# Nanobody design against a Sphingomonadales MarR family regulator

The nanobody covers two helical patches and an adjoining loop on its target, a DNA-binding transcriptional regulator of the MarR family from Sphingomonadales. This surface is rich in charged side chains, with a few nonpolar ones among them.

Target sequence: MSETVNTLEIAENASRHPASPEFLKLFYPFHYVVGEAMEKSLQGPTLSHHEAVILWMIHSEGPDRKSLPRKEIERLICSWYELGSPAVTKVLKRMATREKPLITILSSADSGREKTVFLTDEGEREVALMMERATHTIDQIIEGWGDKEIKAGLRFLAKVVERVEQFDSGAAV

Starting nanobody: EVQLVESGGGVVQPGGSLRLSCVASRIDVIIHAMAWYRQTPGNQRDWLATIRVSGRTNYADSVKGRFTVSRDNAKNTVYLQMNSLRPEDTALYYCRDLDLNYWGQGTLVTVSS

Predicted structure:
């Protein structure tokens, strides 16, 4: 069988999902343009960027929405924002020592090595304001869209995130 | 409106296994953070496990390694697989939607010899 004919036929008939390049093309504006708008809304007028990120991480990733192990905060921030451990320590200390502290940091009763970050009442209040600002922005973005389209979009995004998490966990087949 | 219905509870011997189910209606479990709790008489509800929108899971130390939370998005169901059950696991088990703060009615698990 001719290598030339097979190579040309394979290239012409190559199976590639047509949505893959379109997904890639849209990823950049979604990640950077939409992401920036969302982070700005979350941050609001009184929080530094990293303070807002940490509050949101505790709310979003905390098993009780009120606390998160310090190691997990460090892992997430390092992964998403390239901020090192000393800088995380500085931000946490500043949040804990504000005139109205946003967090408290407590050691585990079983081990003095593990520390957990807890929202204070003021921290919870700030998270509620962050949610209000962010959902207001989202309402403006989706204004006039149909409920079916919105739900389909949410399902799509959730599926994408779940699949990517499976790559990291080694659970994907 | 929103309903969470737990099932799969029952009586099991120590060392046994059970799988609990939480079927949701009027929400999609894929876009909500879902959690399992348990309660013994006279005590507060204890958090056990959470599954995030991302599929990431977290566990209380008391059940880590023995319990596994998962979901089946096509069936709109969240599961709690409980292995190596102990008498102290005897409790009423609740499913919770963390985003809307809705609770199911609970399903009873009894671990006795």
């Amino acid at each position: 069988m001719s290598e030339t004919v097979n190579t040309l036929e394979i290239a012409e008939n190559a199976s590639r999902h047509p949505a893959s390049p379109e997904f890639l093309k849209l990823f950049y504006p979604f990640h950077y343009v939409v992401g920036e708008a969302m982070e700005k809304s979350l941050q609001g007028p009184t929080l530094s960027h990293h303070e807002a990120v940490i509050l949101w991480m505790i709310h979003s990733e905390g098993p009780d929405r009120k606390s998160l192990p310090r190691k997990e905060i460090e892992r997430l921030i390092c992964s998403w924002y390239e901020l090192g451990s000393p800088a995380v320590t500085k931000v946490l200390k500043r949040m804990a020592t504000r005139e109205k502290p946003l967090i408290t940091i407590l050691s585990s009763a079983d081990s003095g090595r593990e520390k957990t970050v807890f929202l204070t009442d003021e921290g919870e209040r700030e998270v509620a304001l962050m949610m209000e600002r962010a959902t207001h922005t989202i309402d403006q973005i989706i204004e006039g869209w149909g409920d079916k389209e919105i739900k389909a979009g949410l399902r799509f995004l959730a599926k994408v995130v779940e699949r990517v998490e499976q790559f990291d966990s080694g659970a994907a087949v | 409106e929103v309903q969470l219905v737990e099932s799969g509870g029952g009586v099991v011997q120590p060392g046994g296994s059970l799988r609990l189910s939480c079927v949701a209606s009027r929400i999609d479990v894929i876009i909500h953070a879902m959690a399992w709790y348990r309660q013994t008489p006279g005590n507060q509800r204890d958090w056990l496990a959470t599954i995030r929108v991302s599929g990431r899971t977290n566990y209380a130390d008391s059940v880590k390694g023995r319990f596994t939370v998962s979901r089946d998005n096509a069936k709109n169901t969240v599961y709690l697989q409980m292995n190596s059950l102990r008498p102290e696991d005897t409790a009423l088990y609740y499913c919770r939607d963390l985003d809307l703060n809705y609770w199911g009615q609970g399903t009873l698990v009894t671990v006795s010899s």

Residues are numbered sequentially along each chain, without an antibody numbering scheme. All structures, and every gain, loss or tie described here, are computed rather than measured. Each variant is made from and compared with the parent, the best design so far.

Variant 1. D28G removes the side chain of the binder's Asp28, which sits in CDR1, lies against target Arg155 and forms a salt bridge with it. The variant ranks worse, and no reliable pose emerges. Glycine offers neither charge nor packing surface, so losing the grip on Arg155 is a likely cause.

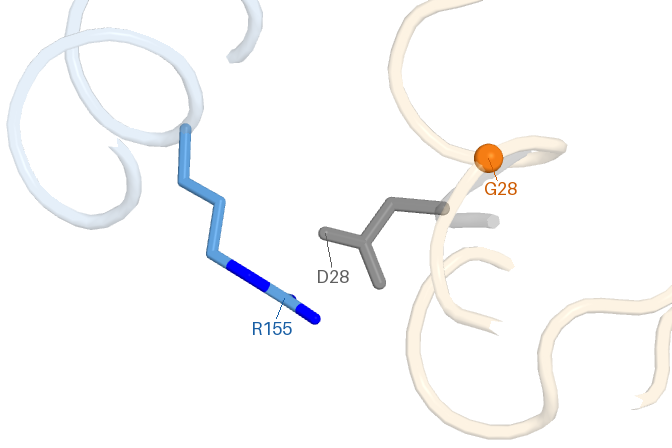
D28G near target Arg155, overlaid on the parent's pose, with the old side chain gray, the new residue orange and the target blue. Only one of the repeated predictions is pictured each time, with dashes for its possible hydrogen bonds; the discussion ignores those that don't recur across predictions.

Variant 2. D28H puts histidine in place of the same partner of target Arg155. The modelled interaction gets weaker, and the binder's placement is again uncertain. Histidine supplies bulk but no negative charge, which suggests that the acid is what matters here.

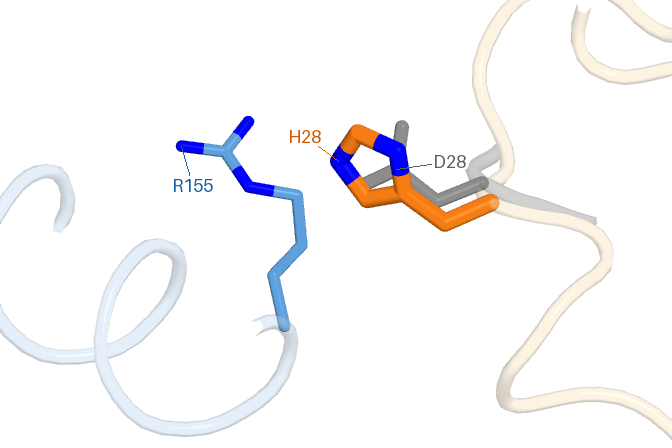
D28H and target Arg155.

Variant 3. S54T and R56F both alter the binder's CDR2. Ser54 rests on target Glu165, while Arg56 forms salt bridges with target Glu61 and Glu165 and lies near the like-charged Arg75. Together the mutations are predicted to impair binding, and they leave no dependable pose. A phenyl ring may suit these acidic neighbours poorly, but the two effects cannot be separated.

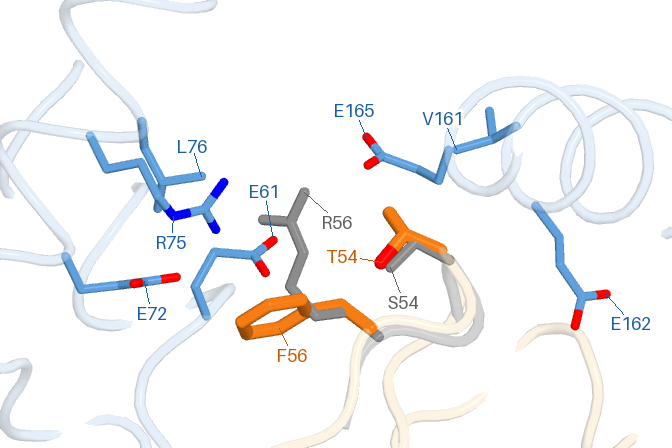
S54T and R56F with target Glu61, Glu72, Arg75 and Glu165.

Variant 4. L98Y replaces the binder's Leu98, a CDR3 residue that only grazes target Pro63 and Arg65. The ranking is essentially unchanged, and the parent is kept. Tyr98 hydrogen-bonds to the target backbone at Pro63, Asp64 and Arg65 and lies against the last two. These added contacts bring no clear predicted benefit.

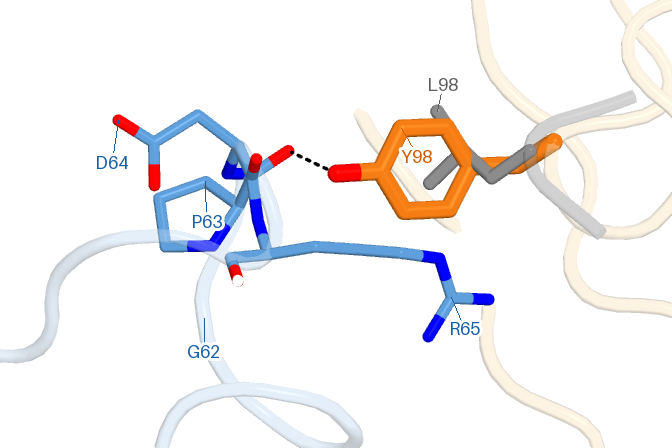
L98Y beside the target loop from Gly62 to Arg65.

Variant 5. T50Y enlarges the binder's Thr50, in CDR2, which makes only slight contact with target Pro63. This variant ranks level with the parent and is not adopted. Tyr50 rests on Pro63 and hydrogen-bonds to the backbone of target Glu61, but binder Asn73 loses its hydrogen bond to target Glu162. The gain and loss may cancel.

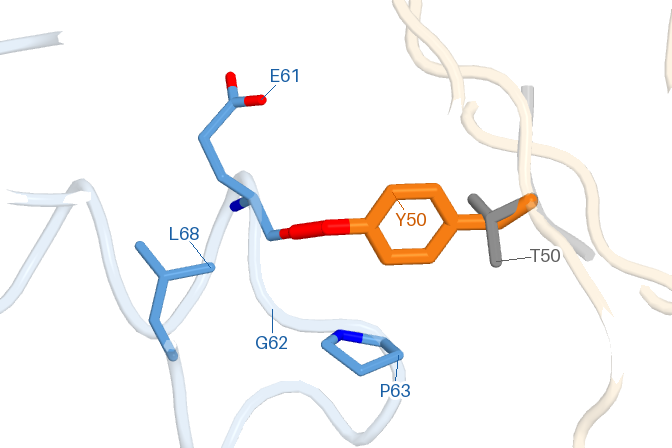
T50Y with target Glu61, Gly62, Pro63 and Leu68.

Variant 6. D99T removes the charge from the binder's Asp99, in CDR3, which forms a salt bridge with target Arg65. Predicted binding stays about the same, so the parent remains. Thr99 has no lasting contact with the target, and binder Arg56 also loses its bridge to target Glu61. Neither ion pair appears essential.

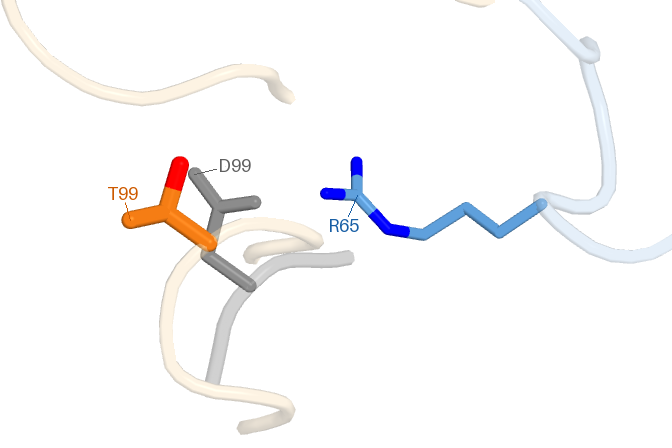
D99T and target Arg65.

Variant 7. D99I swaps the same partner of target Arg65 for isoleucine. The design ranks worse and cannot be placed with confidence. Since threonine is tolerated, the missing charge is an unlikely explanation on its own. A larger, wholly nonpolar side chain may fit this polar spot badly.

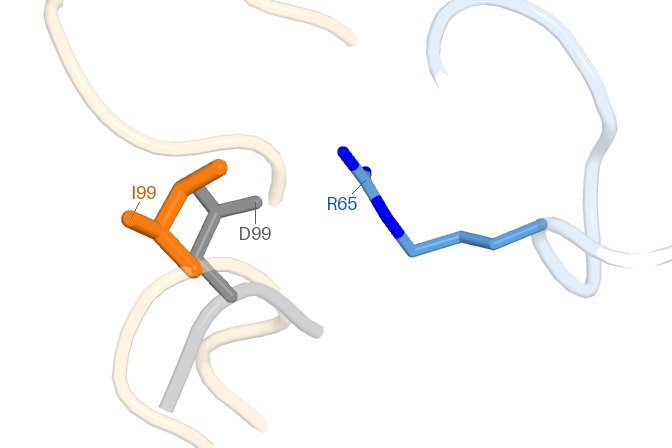
D99I and target Arg65.

Variant 8. S54L changes only the binder's Ser54, the small residue against target Glu165. The modelled interaction gets weaker, with no well-defined pose. Leucine may crowd the site or shield the glutamate from water without offering it a polar partner.

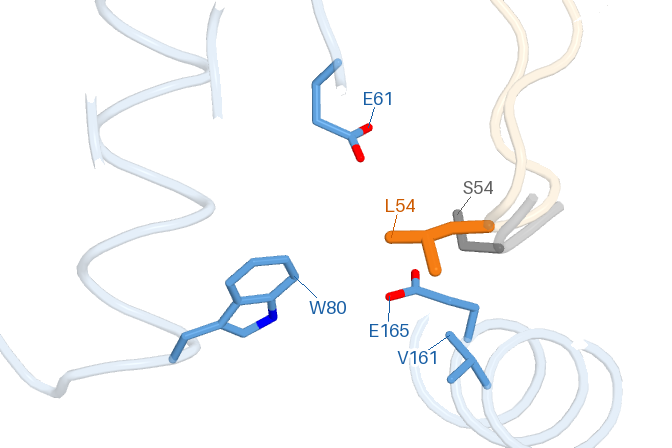
S54L among target Glu61, Trp80, Val161 and Glu165.

Variant 9. R52F, S54R and R56Y rework the binder's CDR2. Arg52 lies against target Glu61 and hydrogen-bonds to the backbone of Glu61 and Gly62, Ser54 touches Glu165, and Arg56 pairs with both glutamates. The combination is predicted to impair binding and gives no trustworthy complex. Lost hydrogen bonds, altered charges and crowding at position 54 could each contribute.

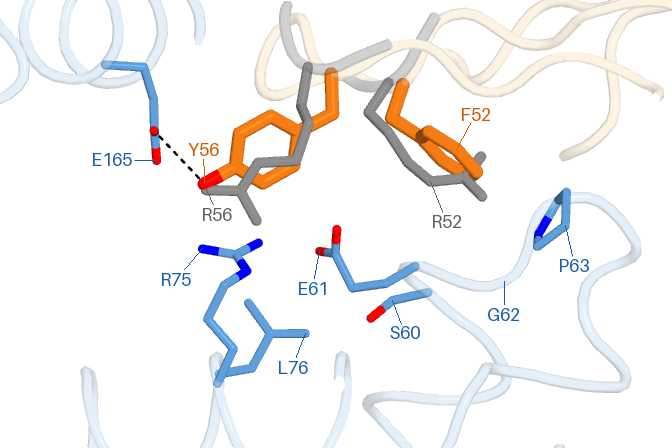
R52F and R56Y with target Glu61, Gly62, Arg75 and Glu165.

Variant 10. R52V, S54Y and R56Y replace the same three binder residues, which face target Glu61, Gly62 and Glu165. This set ranks worse, and its pose is unresolved. Removing both arginines while adding two rings plausibly mismatches an acidic surface, though no single mutation can be blamed.

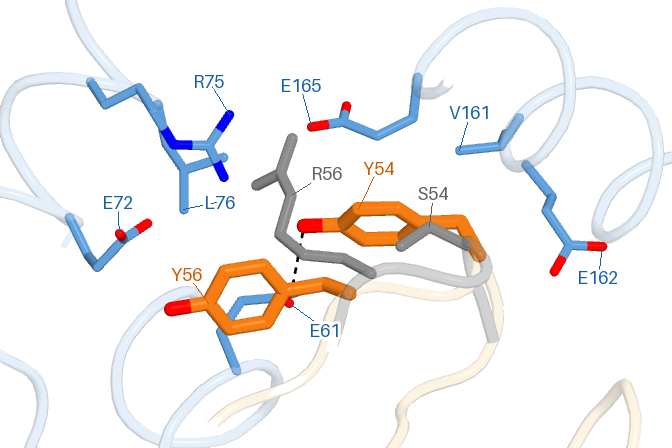
S54Y and R56Y with target Glu61, Glu72, Arg75 and Glu165.

Variant 11. R52Q and N58W change the binder's Arg52, which bonds to the target backbone at Glu61 and Gly62, and Asn58, which only brushes Glu61 and Pro63. The modelled interaction gets stronger, and this becomes the parent. Gln52 keeps both backbone bonds. Trp58 bonds to the Glu61 backbone and spreads over target Pro63, Leu68, Pro69 and Glu72. Binder Thr50 now rests on Pro63, while Arg56 loses both salt bridges. Covering the nonpolar proline and leucine patch is a plausible source of the gain, but neither mutation is tested alone.

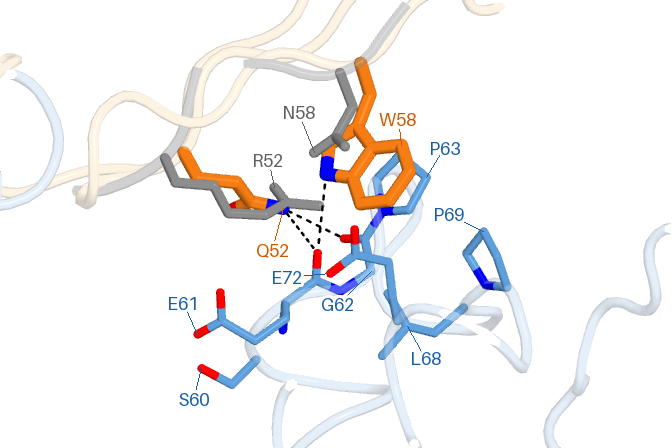
R52Q and N58W with target Glu61, Gly62, Pro63, Leu68, Pro69 and Glu72.

Variant 12. L98Y is now made in the new parent, where binder Leu98 still lies at the edge of contact with target Pro63 and Arg65. Here it ranks worse and is dropped. Tyr98 bonds only to the Pro63 backbone. Binder Gln52 and Ser54 gain contacts with target Glu61, but Thr50 no longer rests on Pro63. The ring may disturb the revised fit around the loop, which would explain why the earlier parent tolerates it.

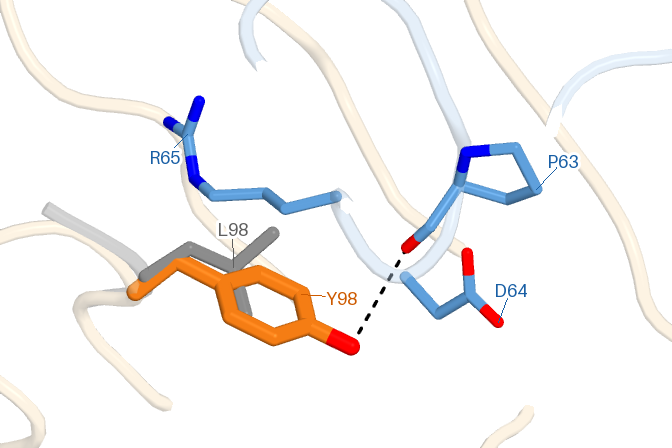
L98Y with target Pro63, Asp64 and Arg65.

Variant 13. Q52K restores a positive charge at the binder's Gln52, which hydrogen-bonds to the target backbone at Glu61 and Gly62. The change is predicted to be neutral, so glutamine stays. Lys52 bonds to the backbone of target Ser60 and Gly62 and lies against Glu61. Arginine, glutamine and lysine all reach this backbone, suggesting that hydrogen bonding counts for more than charge.

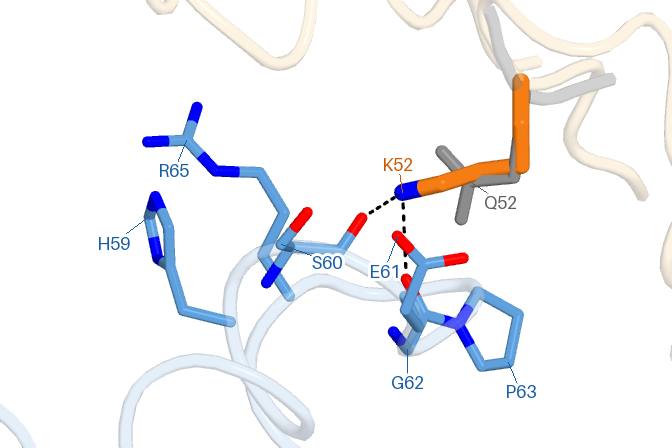
Q52K with target Ser60, Glu61 and Gly62.

Variant 14. T50Q lengthens the binder's Thr50, which in this parent rests on target Pro63 and bonds to its backbone. The variant ranks far better and becomes the parent. Gln50 bonds to the target backbone at Gly62 and Asp64. Binder Tyr37, in the framework, gains packing and a hydrogen bond with Asp64, and Ile31 reaches target Arg155. Meanwhile Gln52 loses its two backbone bonds and Trp58 leaves target Glu72. A flexible amide can both donate and accept hydrogen bonds, and probably seats the loop in a way that threonine, or tyrosine in the earlier parent, does not.

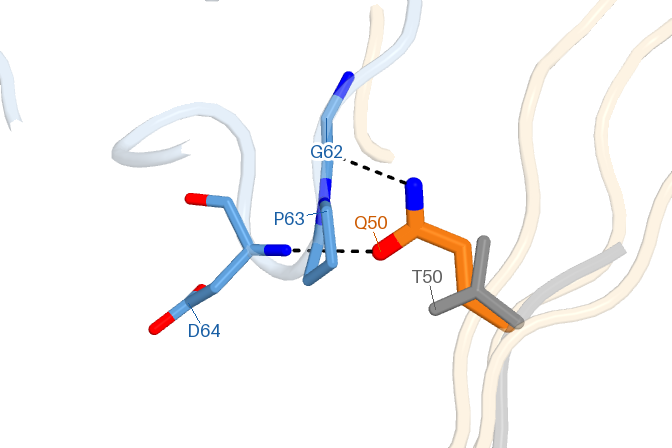
T50Q with target Gly62, Pro63 and Asp64.

Variant 15. D28E, I30M and D99S span CDR1 and CDR3. In the parent, binder Asp28 pairs with target Arg155, Ile30 lies against Lys159, and Asp99 hardly reaches Arg65. The three together are predicted to improve binding and are carried forward. Glu28 keeps the salt bridge and adds packing on Arg155, Met30 touches both Arg155 and Lys159, and Ser99 remains marginal to the interface. The longer CDR1 side chains may cover the helix better, although their separate contributions are unknown.

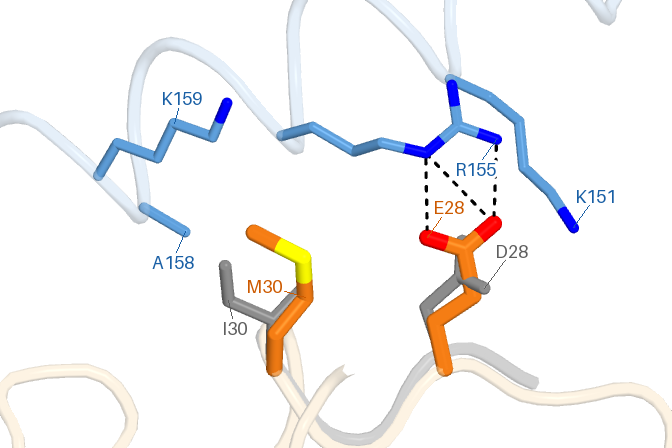
D28E and I30M with target Lys151, Arg155, Ala158 and Lys159.

The best design overall is variant 15, carrying D28E, I30M, T50Q, R52Q, N58W and D99S. It ranks far better than the start, and its interface is predicted with confidence.

Final nanobody: EVQLVESGGGVVQPGGSLRLSCVASRIEVMIHAMAWYRQTPGNQRDWLAQIQVSGRTWYADSVKGRFTVSRDNAKNTVYLQMNSLRPEDTALYYCRDLSLNYWGQGTLVTVSS

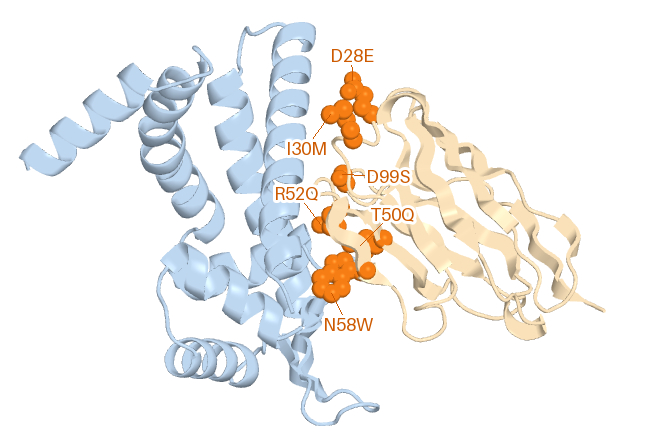
The final complex, with the target pale blue, the binder pale orange and the side chains that differ from the start as orange spheres.

Against this target, the predictions favor a binder that grips the stretch from Ser60 to Arg65 through backbone hydrogen bonds and close packing. Glutamine at binder position 50 gives the clearest single gain. A long hydrogen-bond donor suits position 52, and the best designs carry Trp58 over target Pro63, Leu68 and Pro69. Binder Tyr37, Trp47 and Arg96 surround target Asp64 in the final model, though none is tested by mutation.

On the helical side, the predictions favor an acid at binder position 28 for target Arg155. Nonpolar side chains at 30, 31 and 53 cover target Leu154 to Lys159, and binder Arg71 pairs with Glu162. Position 99 needs no charge and accepts small polar residues.

The changes to avoid are loss of the acid at 28, isoleucine at 99, leucine at 54, and tyrosine at 98 once Gln52 and Trp58 are present. Every combination that enlarges Ser54 and makes Arg56 aromatic also ranks worse, so the predictions favor keeping that pair.